Student: The target is a CaiF/GrlA family transcriptional regulator from Enterobacteriaceae.

Target sequence: MARKLKINPVIPECVADLKGYPLYIIVAYWGLRNNKTLTTTDVSRNFLITQQQSYDVLTYIYQEAQKQITATKRTLFNEHKRRISAFRILDIDKGILRTPKKRLHMPATTIYQLSQ

Starting binder: EILKEYEKSKKIFKKYDFDSFVSKNARLVKEDKEVEYFYDKNGNLYSVYIFLAKIYKDKKGNKILITASLEVYKENGKIKIKFSIKINSFYYQ

This is the structural model for those sequences.
Amino acid sequence: MARKLKINPVIPECVADLKGYPLYIIVAYWGLRNNKTLTTTDVSRNFLITQQQSYDVLTYIYQEAQKQITATKRTLFNEHKRRISAFRILDIDKGILRTPKKRLHMPATTIYQLSQ
Amino acid sequence: EILKEYEKSKKIFKKYDFDSFVSKNARLVKEDKEVEYFYDKNGNLYSVYIFLAKIYKDKKGNKILITASLEVYKENGKIKIKFSIKINSFYYQ
Repeated sequence: MARKLKINPVIPECVADLKGYPLYIIVAYWGLRNNKTLTTTDVSRNFLITQQQSYDVLTYIYQEAQKQITATKRTLFNEHKRRISAFRILDIDKGILRTPKKRLHMPATTIYQLSQ
Repeated sequence: EILKEYEKSKKIFKKYDFDSFVSKNARLVKEDKEVEYFYDKNGNLYSVYIFLAKIYKDKKGNKILITASLEVYKENGKIKIKFSIKINSFYYQ
């Protein structure tokens, strides 16, 4: 049975100082330092990883790392009127680069939506 | 037209006092705003999107993230408007 090849990511120069950290941290700093809106395709192209790997990294940042990485997710349209997920990295707790300390807890989310 | 509905909706969006969702002891430490215009292959505008994010911190270092979005888009020949506000609170222990 064929196995998927493991792809070693390319690290953009602007975050080369973070080589050796988990990829989600490197990608998060890449977004923060460059003030970029990140899509699955942007991360895939710049880190030379698959679309699935890129999606997994961005999803982890947004869903699992929110205690130390403050990120937003929104849905935008592409040129083919297809909705895509877009992320922005707003803040990273500098403690993420050290031995874990006390962590934030996320106790509540309130959502208001209006449609016409 | 989408732009006309966007301008009307933007006025409503701007009337919300987002600072009212946080305690008076919290301070705004970061704000992010984007406006995006989406065109089809023929150059016709089919969606306009505003996104606002604000991070507040209180004296204990707890964070409140407020995000708000307004989307005005065309779907099946009809103009649709979607407005949302999301509030996330992060507490240290």

Every structure and every gain, loss or tie here is computed rather than measured.

The first step makes F38G and K86R in the binder. How does it fare?

Tutor: The pair is disfavored by the calculation. Binder F38, in strand 1, rests against target L76 and F77, while K86, in strand 4, hydrogen-bonds to target Y62 and touches T109. Glycine removes a ring from a hydrophobic patch, a plausible cost, but the variant cannot be placed reliably and neither mutation is isolated.

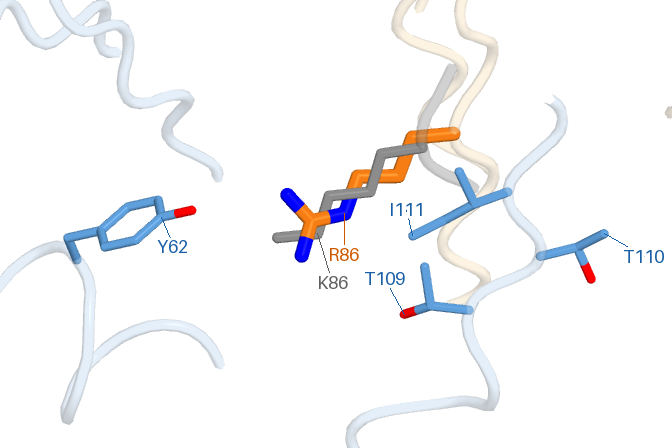
K86R near target Y62, T109, T110 and I111, with the old side chain gray, the new one orange and target residues blue. Dashes in these pictures mark polar contacts in a single prediction; the text follows the consensus of the predictions, so the two can differ.

Student: What about E71L, in strand 3?

Tutor: The calculation disfavors it. Binder E71 forms a salt bridge with target R83, which uncharged leucine cannot keep. That loss may be the cause, though the variant's placement is uncertain.

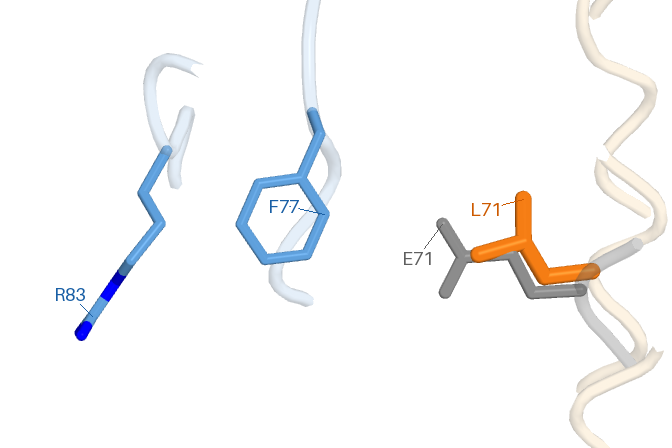
E71L beside target F77 and R83.

Student: And E36D in strand 1, with I87S in strand 4?

Tutor: They come out about even, so the starting design remains the running best. Binder E36 only grazes target R74, and I87 pairs its backbone with target T110. Serine could keep that bond but generally suits strands less well. Without a dependable complex, I cannot tell whether both mutations are harmless or their effects cancel.

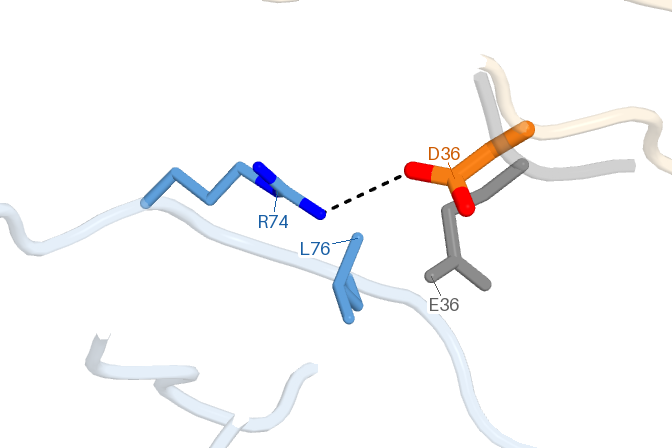
E36D beside target R74 and L76.

Student: Suppose E36D comes with I55L, in strand 2, instead?

Tutor: This pair is favored by the calculation and becomes the running best. The shorter D36 forms a salt bridge with target R74 and touches L76. Binder L55 keeps isoleucine's contacts with target T70 and L90 and adds D91. Elsewhere, binder Y92 gains a hydrogen bond to target D93, while binder Y46 and I81 lose some packing. Either mutation could account for the gain.

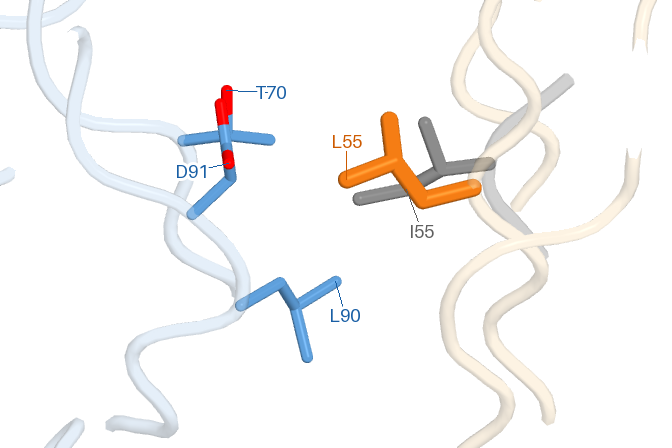
I55L among target T70, L90 and D91.

Student: What happens with F21I, in a loop, and D32R, in strand 1?

Tutor: They are strongly disfavored, and no trustworthy complex emerges. Binder F21 lies against target Y112, and D32 forms a salt bridge with target R88. Arginine would face a like charge, while isoleucine gives up an aromatic contact. Both may hurt.

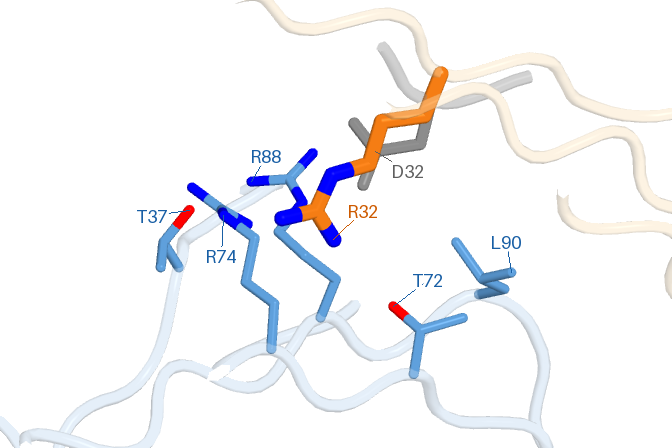
D32R laid onto the earlier design's pose, near target T37, R74, R88 and L90.

Student: How does E71L do now, together with the loop mutation K41E?

Tutor: The calculation favors them, and both are kept. Neither position holds a steady target contact before or after, so contacts do not explain the gain. Binder E71 already lacks its bridge to target R83 in the running best, which may make leucine less costly than before.

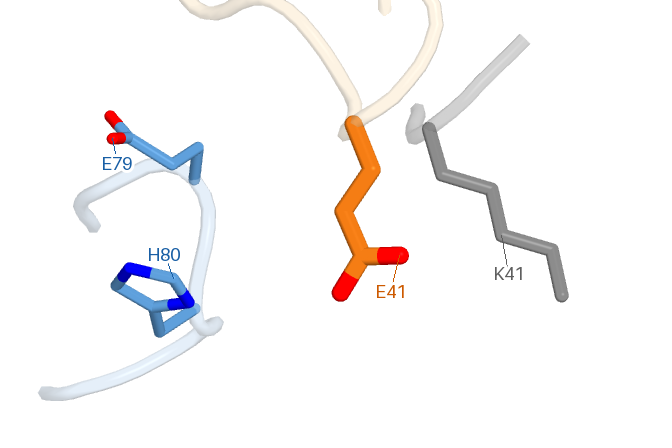
K41E near target E79 and H80.

Student: What does E34P do in strand 1?

Tutor: It is heavily disfavored by the calculation. Binder E34 forms salt bridges with target R74 and R88. Proline removes the charge, and it also lacks the backbone NH that strands use for pairing. The variant has no reliable placement, so damage to the strand is an inference.

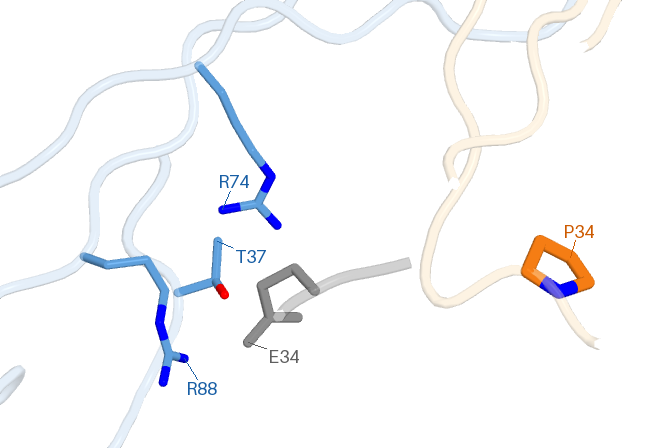
E34P laid onto the earlier design's pose, with target T37, R74 and R88.

Student: And Y73I, in strand 3?

Tutor: That mutation is favored and joins the running best. Neither residue makes a steady target contact at this step. Branched isoleucine may suit the binder's own sheet, but the interface offers no explanation.

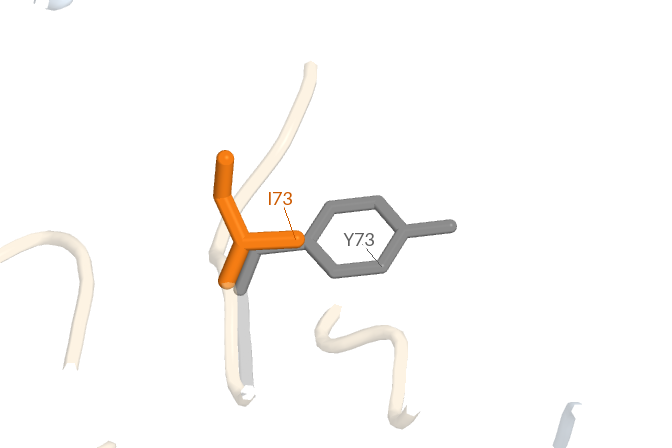
Y73I, with no target residue close enough to draw.

Student: What about Y46F, in strand 2?

Tutor: The calculation favors it, so it carries forward. Binder Y46 only brushes target F77 in the running best, whereas F46 settles against F77 and K81. Dropping the hydroxyl probably lets the ring fit their nonpolar surfaces better. Binder I73 now reaches target F77 too, and binder E41 hydrogen-bonds to target E79 and H80, although binder D32 and E34 lose some packing.

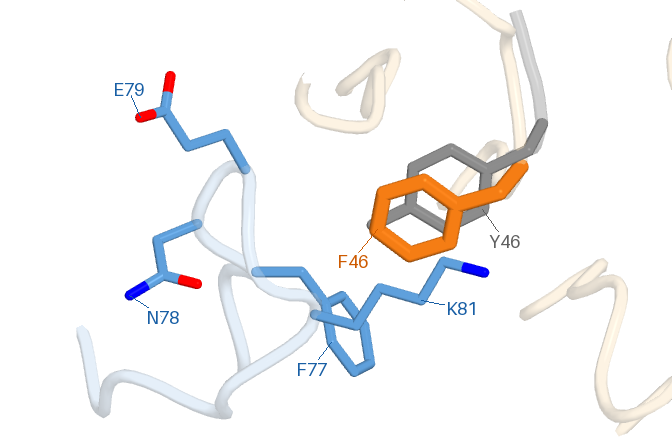
Y46F beside target F77, N78, E79 and K81.

Student: How does N88I fare in strand 4?

Tutor: It is about neutral and is not kept. Binder N88 touches target M106 and hydrogen-bonds to T109, while isoleucine contacts target P107 instead. The new nonpolar contact may roughly repay what is lost.

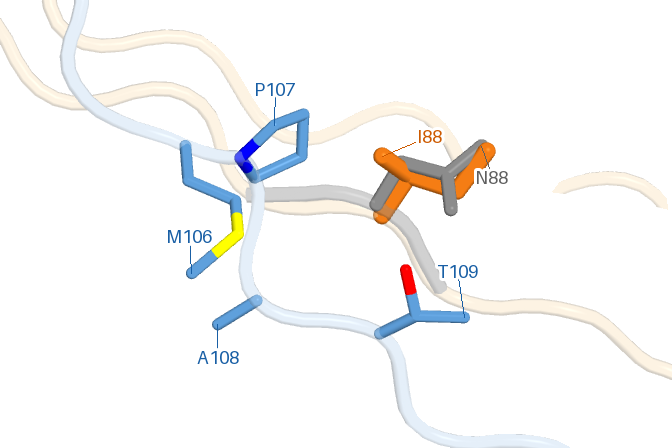
N88I near target M106, P107, A108 and T109.

Student: And K63R in strand 3, with F90I in strand 4?

Tutor: The calculation sees little difference, so the running best stands. Binder K63 hydrogen-bonds to target T70 and forms a salt bridge with D91. Arginine keeps the first but trades the bridge for a hydrogen bond to the backbone of target K67. Binder position 90 shifts from target M106 to L104 and P107. These look like comparable exchanges.

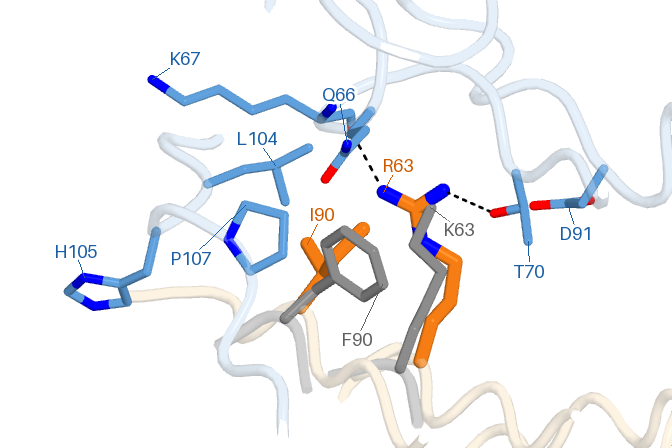
K63R and F90I with target K67, T70, D91, L104 and P107.

Student: What comes of D32V in strand 1 and Y49Q in strand 2?

Tutor: Together they are favored by the calculation and make the new running best. Binder V32 gives up the salt bridge with target R88 but lies against that side chain. Binder Y49 simply leans on target R74, whereas glutamine's amide hydrogen-bonds to R74 and the backbone of T75. Binder E34 also gains a hydrogen bond to target T37, and binder L65 meets target L90. Valine's preference for strands and glutamine's bonds may both help, but this step cannot separate them.

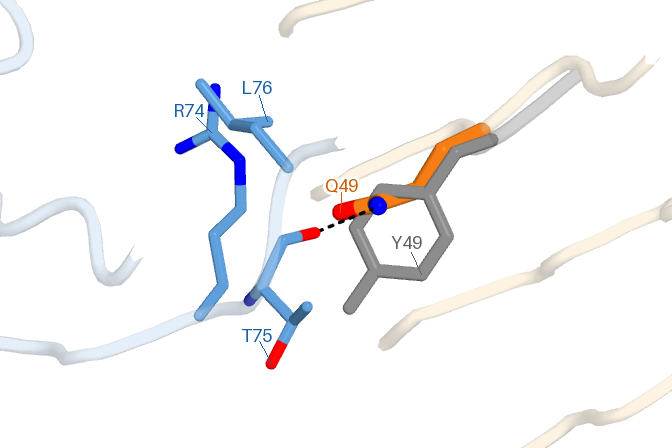
Y49Q beside target R74, T75 and L76.

Student: What about F46D and F51Y, both in strand 2?

Tutor: The calculation strongly disfavors them and finds no convincing arrangement. Aspartate puts a charge where binder F46 covers target F77 and K81. Tyrosine adds a hydroxyl where binder F51 meets target T72 and R74. I suspect the lost ring at 46, but neither mutation is tested alone.

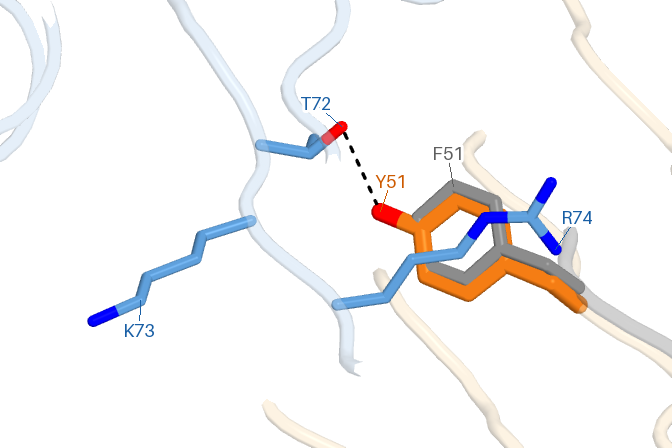
F51Y near target T72, K73 and R74.

Student: And F18Y, in a loop?

Tutor: It makes essentially no difference and is dropped. Neither ring holds a steady contact with the target, so the hydroxyl has no evident partner there. Binder L55 loses its contact with target L90, without apparent cost.

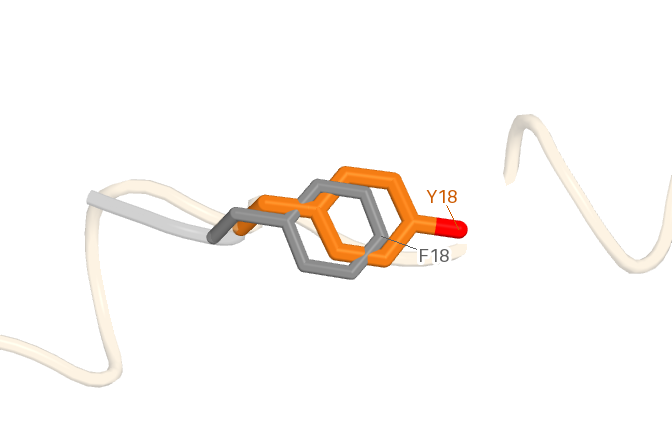
F18Y, with no target residue near enough to show.

Student: How do V22A, in a loop, and V29I, in strand 1, compare?

Tutor: They roughly tie with the running best, which stays. Binder position 22 has no lasting target contact either way, and the larger I29 only just reaches target D91. A salt bridge from binder K57 to that same aspartate disappears. Both mutated positions seem peripheral.

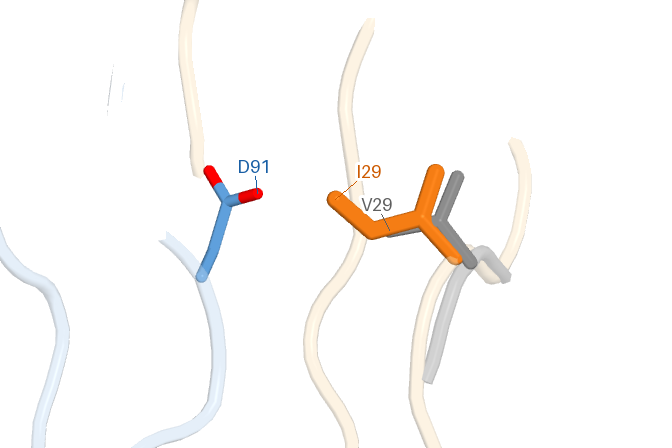
V29I near target D91.

Student: What about N25K, in a loop, with T67E, in strand 3?

Tutor: The result is about level, and neither is kept. Binder position 25 makes no steady target contact, and either residue at 67 rests on target T72. Elsewhere, binder E34 loses its bonds to target T37 and R74, binder Q49 loses its hydrogen bond to R74, and binder K30 approaches the like charge of target R88.

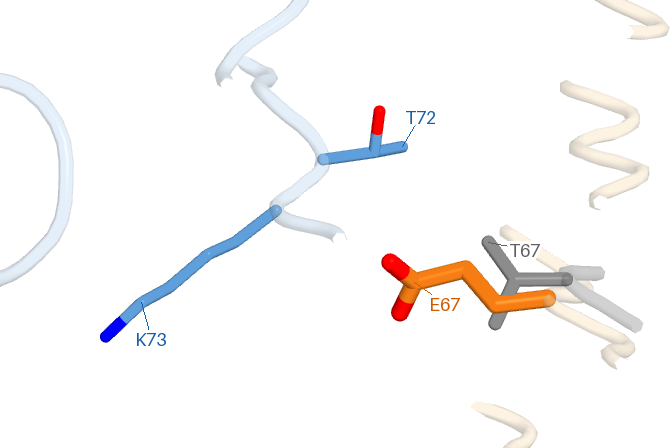
T67E beside target T72 and K73.

Student: And T67E by itself?

Tutor: It is neither favored nor disfavored, leaving the running best unchanged. The contact with target T72 persists, and the same bonds from binder E34 and Q49 vanish, so those losses do not require N25K. Binder K86 gains contacts with target Y62 and T109, perhaps compensating. This tolerance suggests that E34P costs more than just a bridge to target R74.

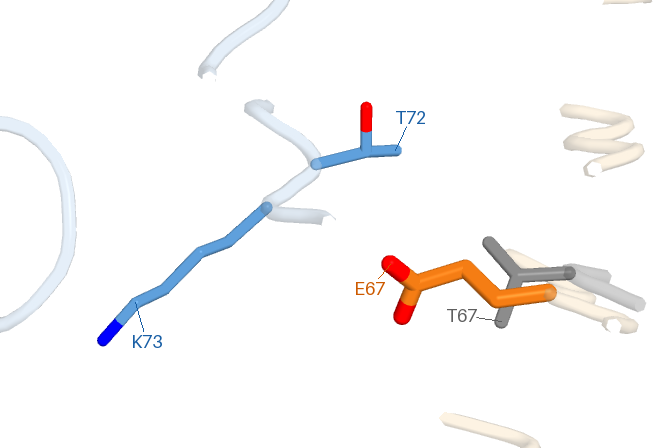
T67E as a single mutation, with target T72 and K73.

Student: Which design is best overall?

Tutor: It carries D32V, E36D, K41E, Y46F, Y49Q, I55L, E71L and Y73I. The calculation strongly favors it over the start, and its interface is predicted with confidence.

Final binder: EILKEYEKSKKIFKKYDFDSFVSKNARLVKEVKEVDYFYDENGNLFSVQIFLAKLYKDKKGNKILITASLLVIKENGKIKIKFSIKINSFYYQ

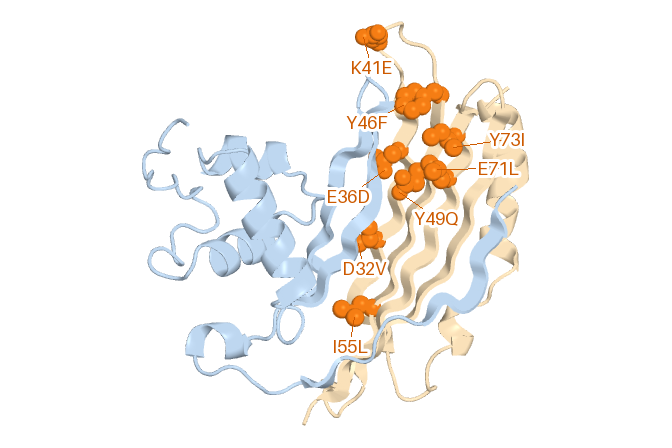
The final complex, with the target pale blue, the binder pale orange and side chains that differ from the start as orange spheres.

Student: So what does this target want from a binder?

Tutor: The predictions favor a sheet whose strand 4 pairs its backbone with the target between L104 and Q116, through binder positions 81, 83, 85, 87, 89 and 91. The exact pairing differs between the starting and final models.

Around target R74 and R88, the favored design has acids at binder 34 and 36, a hydrogen-bonding glutamine at 49 and a small nonpolar valine at 32. Target F77 is surrounded by hydrophobic side chains: binder rings at 38 and 46, and aliphatic residues at 71 and 73. Binder F51, L55 and L65 cover target T70, T72 and L90, while binder lysines 57 and 63 pair with target D91.

The predictions argue against proline at binder 34. Less certainly, since each comes with a second mutation, they argue against arginine at 32, glycine at 38 and aspartate at 46. They also favor judging each mutation in context, as E71L is disfavored alone in the starting design yet belongs to the best one.